# Substitutions in a minibinder against an Activator of Hsp90 ATPase homologue

The target is Activator of Hsp90 ATPase homologue 1/2-like C-terminal domain-containing protein.

Target sequence: MDKVINLTETVCCSVAEAFQCFTDVRRVCQWLTLEANITPQVAGEYELFWDPENKNINSTIGCKITAISKNQLLAFEWKSPVMFKSFANTGDPLTHVVVSFHSLGDKTVIHLIHSGWRASPEWQEACAWQQRAWETAFDNLKSMFF

Starting binder: MKRKRELTAEERESLRSMAATLRRYPKGIRFFIWFARELARELVEQMEDGDDDIIEAIEELLR

All structures and binding changes here are computed predictions, and none has been confirmed by measurement.

## 1. S14L and F32R

In the presence of S14L and F32R, predicted binding appears greatly diminished relative to the starting design, which remains the incumbent. Binder S14, on helix 1, hydrogen-bonds to target N58 and touches V82, while binder F32, on helix 2, rests on target L34. The mutant has no reliable docked structure. Leucine may crowd a small site, and arginine may put charge against a nonpolar surface, but the two effects cannot be separated.

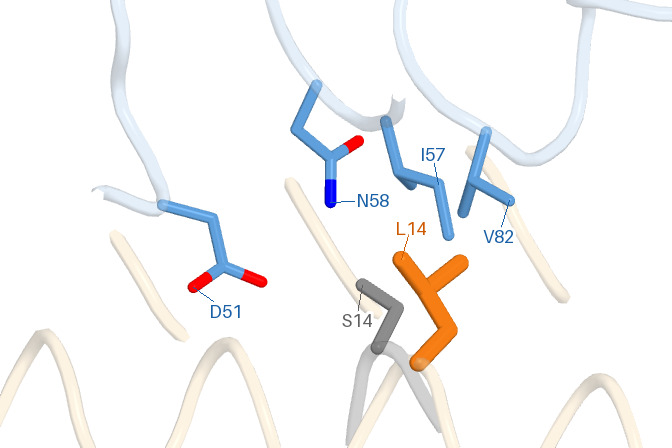
S14L overlaid on the incumbent's pose, with the old side chain gray, the new one orange, and target D51, I57, N58 and V82 blue. Here and below, any dashes link polar atoms that lie close in one sampled model; the text goes by what most predictions agree on, which may be fewer bonds.

## 2. F35E and Q46R

With F35E and Q46R in place, the binder is predicted to underperform the incumbent badly. Binder F35 sits among target W50, N58, P81 and W129, whereas binder Q46 only grazes target E125. No convincing complex emerges. F35E is the likelier cause, since burying a carboxylate among tryptophan and proline rings strips away its water without offering a countercharge.

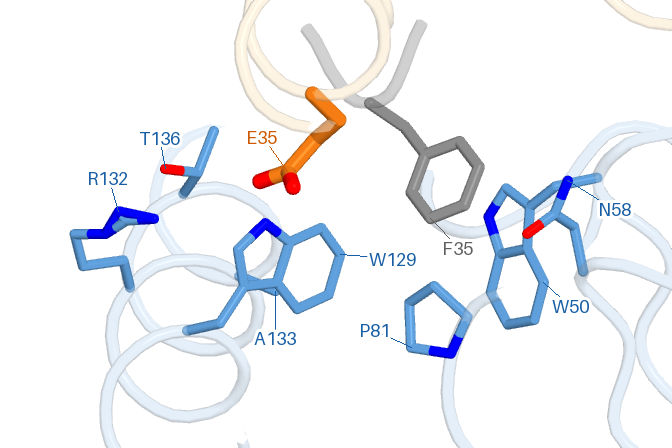
F35E overlaid on the incumbent's pose, near target W50, N58, P81 and W129.

## 3. A20R, I29H, F35Y and Q46R

According to the prediction, the mutant with A20R, I29H, F35Y and Q46R binds better than the incumbent, so all four substitutions carry forward.

Binder A20 has no lasting contact, but arginine reaches target E53 and forms a salt bridge. In the loop before helix 2, binder I29 simply leans on target T33. Histidine lies along target Q30 through L34 and hydrogen-bonds to the backbone of C29 and T33, plausibly because a polar ring suits exposed backbone. Binder Y35 keeps the neighbors that phenylalanine has. Binder R46 turns a glancing contact into a salt bridge with target E125 and also lies against M83.

Elsewhere, binder R30 loses its hydrogen bond to target N140, and binder L39 leaves target V82. The gains apparently outweigh this, though no single substitution can take the credit.

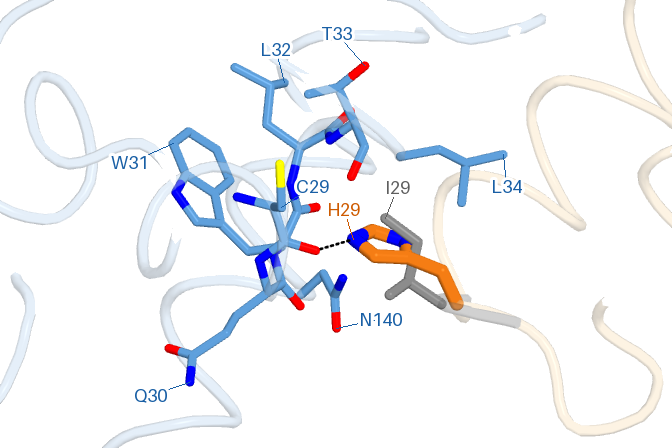
I29H beside target C29 through L34 and N140.

## 4. G50D and I58F

In the presence of G50D and I58F, modelled binding appears diminished, and the incumbent stays. Neither loop position 50 nor helix 3 position 58 of the binder holds a target contact before or after. Binder E10 stops packing against target K85, but the contacts do not explain why. An indirect effect on the binder's fold is possible.

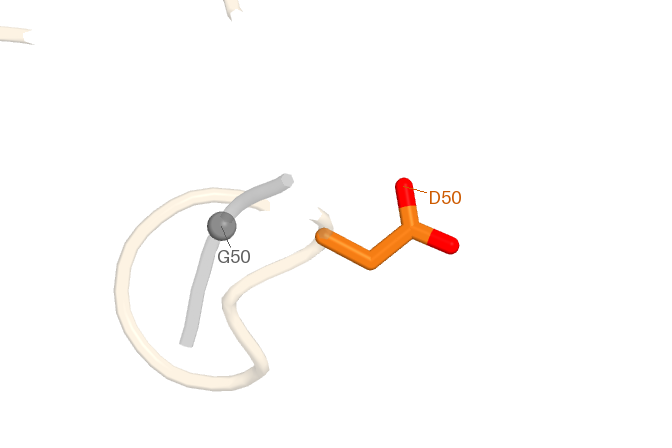
G50D with the old binder overlaid on the new pose and no target residue near enough to draw.

## 5. R3V, R12Q, H29T and D51P

With R3V, R12Q, H29T and D51P in place, the binder is expected to fall far short of the incumbent. Binder positions 3, 12 and 51 make no steady contact in either design. At position 29, threonine merely brushes target C29 and T33, giving up histidine's backbone hydrogen bonds and broad packing. It is probably too short for the job, although the other substitutions could also disturb the fold.

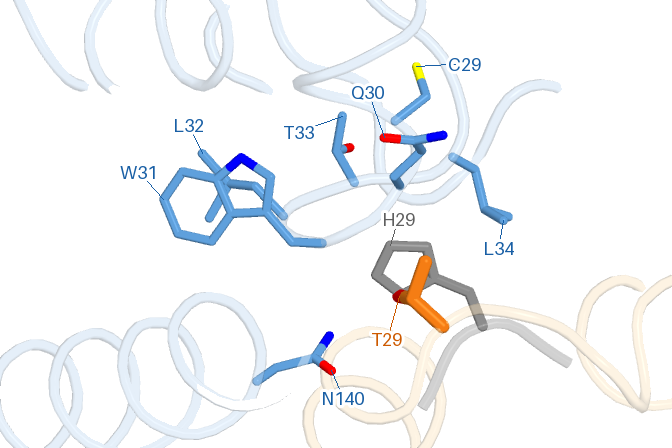
H29T beside target C29 through L34 and N140.

## 6. E11L, F31D, Y35W and E42A

The mutant with E11L, F31D, Y35W and E42A is predicted to bind far worse than the incumbent. Binder F31 normally nestles among target L32, W50, A133, T136 and A137, a largely nonpolar pocket that should suit aspartate poorly. Tryptophan may also overfill the site of binder Y35. Both replaced glutamates have contacts too: E11 with target V82, and E42 with target M83, W129 and, through a salt bridge, R132. Without a dependable mutant structure, the blame stays shared.

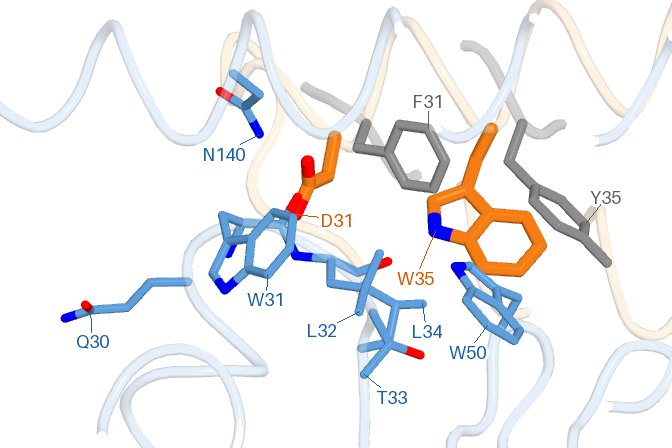
F31D and Y35W overlaid on the incumbent's pose, with target Q30 through L34, W50 and N140.

## 7. K2H, E11L, R20M and L39I

In the presence of K2H, E11L, R20M and L39I, computed binding drops sharply. Methionine cannot keep binder R20's salt bridge to target E53. Binder L11 only skims target V82 and M83, binder position 2 loses its faint contact with target E125, and binder E10 no longer packs against target K85.

There are gains as well. Binder I39 adds target V82 to its M83 contact, binder F32 and E38 meet target W50 and W129 respectively, and binder R30 regains its hydrogen bond to target N140. These apparently cannot offset the losses along helix 1.

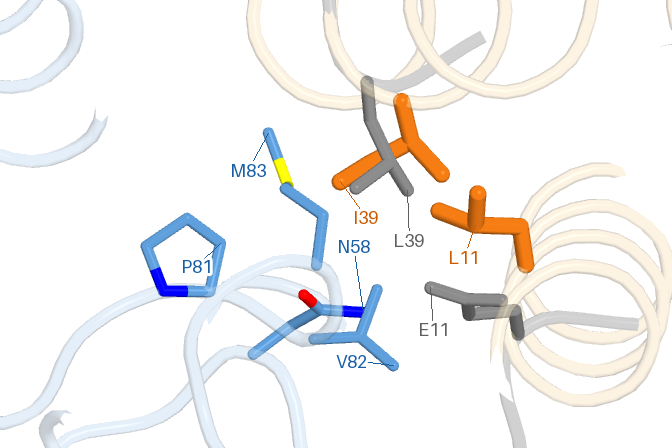
L39I and E11L near target N58, P81, V82 and M83.

## 8. S17F, T21I, W34R and L39F

With S17F, T21I, W34R and L39F in place, the binder trails the incumbent by a wide predicted margin. Binder F17 trades serine's hydrogen bond to target D51 for packing across L34 and D51 through E53, while binder I21 loses threonine's light contact there. Binder W34 covers target R132, A133 and T136, but arginine keeps only T136 and pairs with D139. Binder F39 adds target V82.

The binder also shifts, and its E10, M18 and H29 all lose contacts. Added bulk or the missing indole may be unseating it, so new local contacts need not mean a better fit.

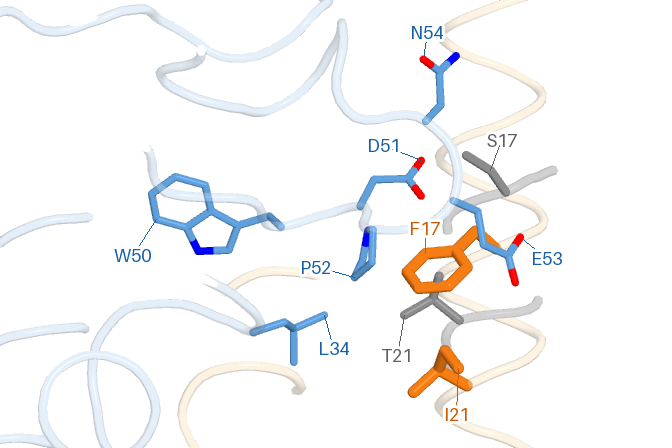
S17F and T21I near target L34 and W50 through N54.

## 9. M18F and F31H

According to the prediction, the M18F and F31H mutant binds much worse than the incumbent. Binder M18 lies on target W50 and D51, and binder F31 fills the pocket beside target L32 and A137. Neither replacement holds a contact. The binder moves, and its H29 loses the hydrogen bonds to the target backbone. Histidine may be too polar for the pocket, or phenylalanine too rigid to replace methionine.

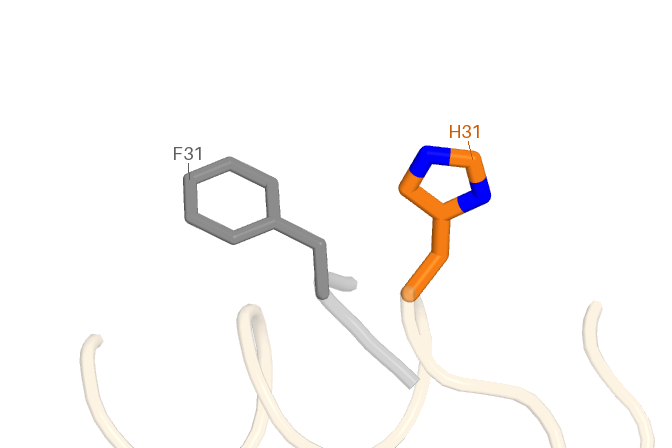
F31H with the old binder overlaid on the new pose and no target residue close enough to show.

## 10. K2T, M18E, R24G and F32S

In the presence of K2T, M18E, R24G and F32S, predicted binding is much weaker, and the binder cannot be placed reliably. M18E would put an acid beside target D51, while R24G removes a salt bridge to target E53, so both probably work against this acidic loop. F32S removes the ring covering target L34. Binder K2 has only a marginal contact with target E125 to lose.

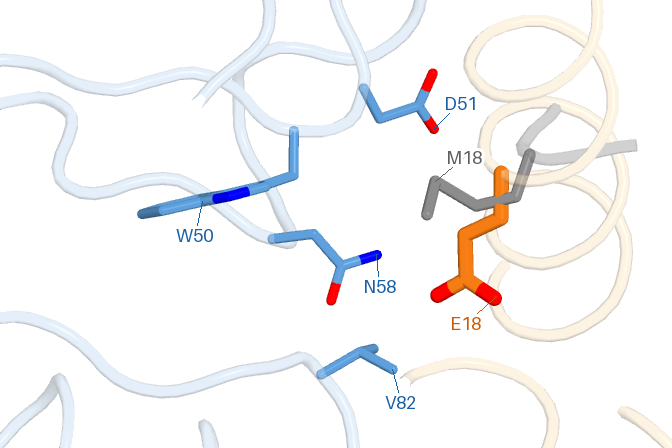
M18E overlaid on the incumbent's pose, near target W50, D51, N58 and V82.

## 11. A19L and L39V

With A19L and L39V in place, the binder is computed to underperform the incumbent severely. Binder A19 has no regular target partner, and binder L39 rests on target M83. The mutant yields no trustworthy complex, which these contacts hardly explain. Leucine might crowd the binder's own core, and valine is both shorter than leucine and less suited to a helix.

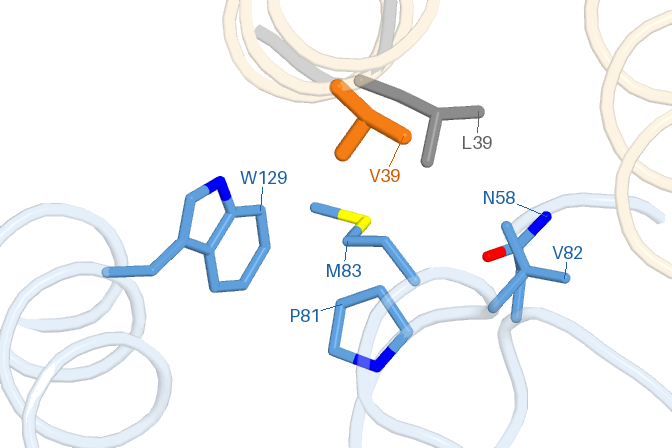
L39V overlaid on the incumbent's pose, near target P81, V82, M83 and W129.

## 12. Y35F and E42A

The Y35F and E42A mutant is predicted to bind about as well as the incumbent, which is retained. Phenylalanine keeps tyrosine's contacts with target W50, N58, P81 and W129. Binder A42 still touches target M83 but loses W129 and the salt bridge to R132, while binder E38 picks up target W129. This suggests that the hydroxyl and the salt bridge are dispensable here, unless the two changes offset each other.

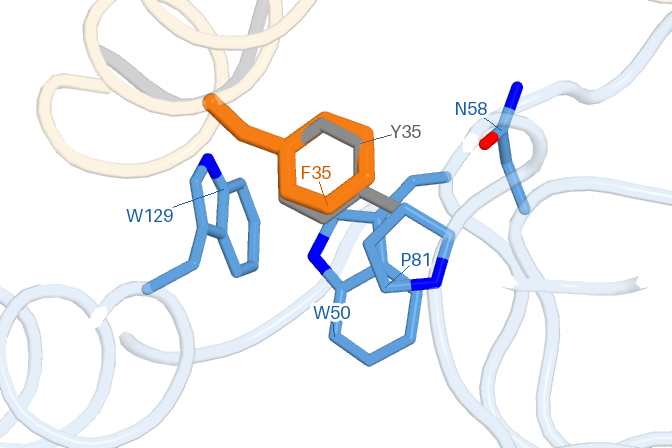
Y35F among target W50, N58, P81 and W129.

## 13. S17L, M18K, T21Y and H29L

In the presence of S17L, M18K, T21Y and H29L, modelled binding appears heavily reduced, with no well-defined complex. Leucine side chains cannot reproduce the hydrogen bonds from binder S17 to target D51 or from binder H29 to the target backbone. M18K would bring charge against target W50, and T21Y adds bulk near target D51 through E53. Any of these could contribute.

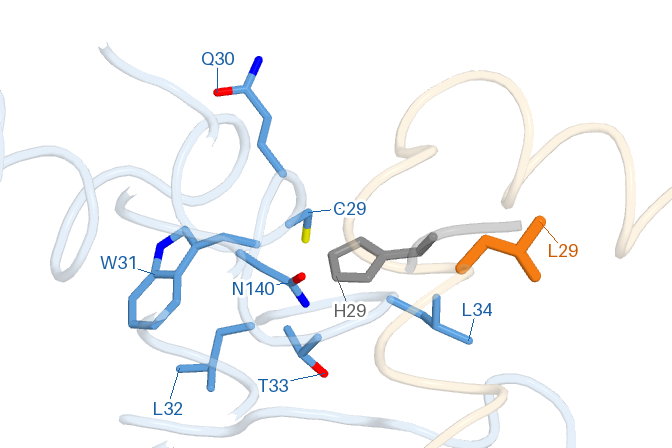
H29L with target C29 through L34 and N140.

## 14. E10R, F31Y, Y35W and E42P

With E10R, F31Y, Y35W and E42P in place, expected binding falls far below the incumbent's. The mutant's placement is uncertain, so only the old contacts offer guidance. E10R turns a salt bridge with target K85 into likely repulsion. F31Y and Y35W enlarge rings already packed around target W50, and proline may distort helix 2 where it meets target M83 and W129.

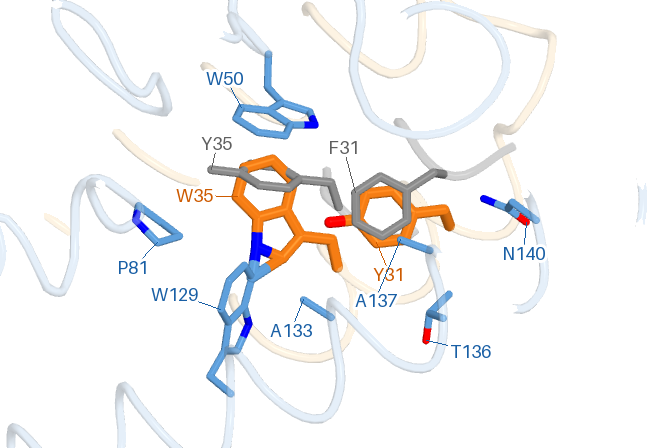
F31Y and Y35W with target W50, P81, W129, A133, T136 and A137.

## 15. E11W, R30Y, F31V and F32L

According to the prediction, the mutant with E11W, R30Y, F31V and F32L binds far more weakly than the incumbent. It finds no credible docking position. Valine probably underfills the pocket of binder F31 despite being nonpolar, and leucine may cover target L34 less well than binder F32 does. The new rings could also intrude, W11 at target V82 and Y30 near target N140 and S143.

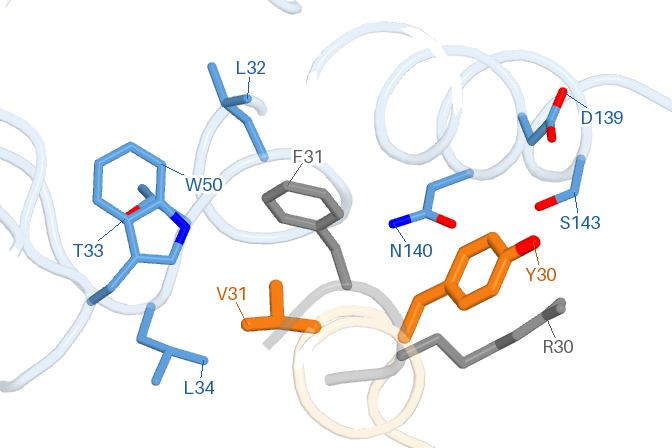
F31V and R30Y with target L32, L34, W50, N140 and S143.

## 16. S14A and G28A

In the presence of S14A and G28A, predicted binding appears enhanced, and this mutant becomes the incumbent. Binder A14 gives up serine's hydrogen bond to target N58 and sits against V82. In the loop, binder A28 lightly touches target L34, where glycine has no steady contact. Binder F31 gains target N140, although binder M18 loses target D51, and binder H29 loses target L34 and its hydrogen bond to C29.

The contacts alone do not clearly explain the gain. A methyl group suits a neighboring valine, and the alanines may steady helix 1 and the loop, but neither substitution is tested alone.

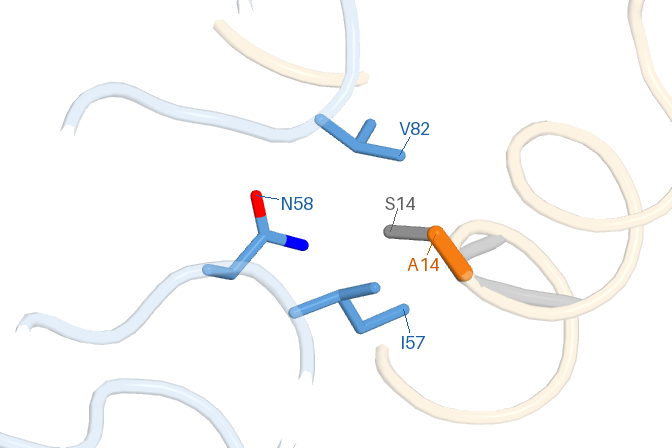
S14A near target I57, N58 and V82.

## 17. Y25S, A28Y, L39Q and R46D

With Y25S, A28Y, L39Q and R46D in place, the binder is predicted to do far worse than the new incumbent, and its bound position is unresolved. Y25S removes a ring from target L34, and A28Y may crowd that same residue. L39Q offers a polar amide to target M83, while R46D replaces the salt-bridge partner of target E125 with a like charge. Each is a plausible liability.

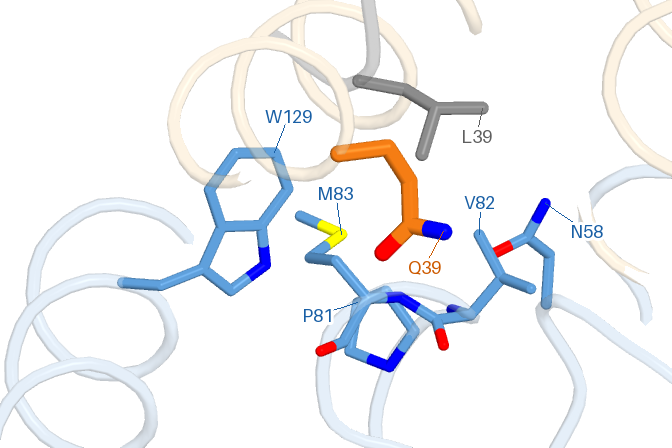
L39Q overlaid on the incumbent's pose, near target P81, V82, M83 and W129.

## The resulting design and what the target wants

The best design is mutant 16, which carries S14A, A20R, G28A, I29H, F35Y and Q46R and is predicted to bind far better than the start.

Final binder: MKRKRELTAEEREALRSMARTLRRYPKAHRFFIWYARELARELVERMEDGDDDIIEAIEELLR

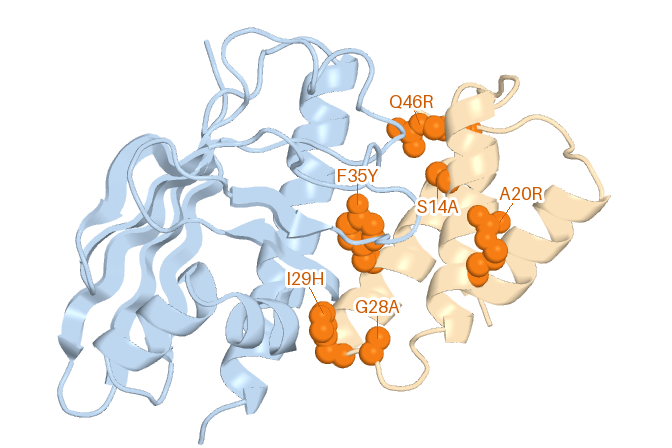
The final complex, with the target pale blue, the binder pale orange and side chains that differ from the start as orange spheres.

The predictions favor an aromatic face on binder helix 2. F31 fills the pocket at target L32, A133, T136 and A137, F32 covers target L34 and W50, and W34 lies along target R132, A133 and T136. Binder position 35 accepts tyrosine or phenylalanine beside target W50 and N58, and binder L39 covers target M83.

Around that face, they favor complementary charges: binder R20 and R24 for target E53, binder R46 for target E125, and binder E10 for target K85. The salt bridge from binder E42 seems optional. They also favor small polar side chains at binder 17 and 21 to hydrogen-bond with target D51, histidine at binder 29 for the backbone of target T33, and alanine at binder 14 and 28.

Every mutant combines substitutions, so these position-level preferences are inferences. With that limit, the predictions argue against charged or smaller residues on the aromatic face, bulky residues at binder 14, 17 and 21, losing binder H29, and placing like charges opposite target D51, K85 or E125.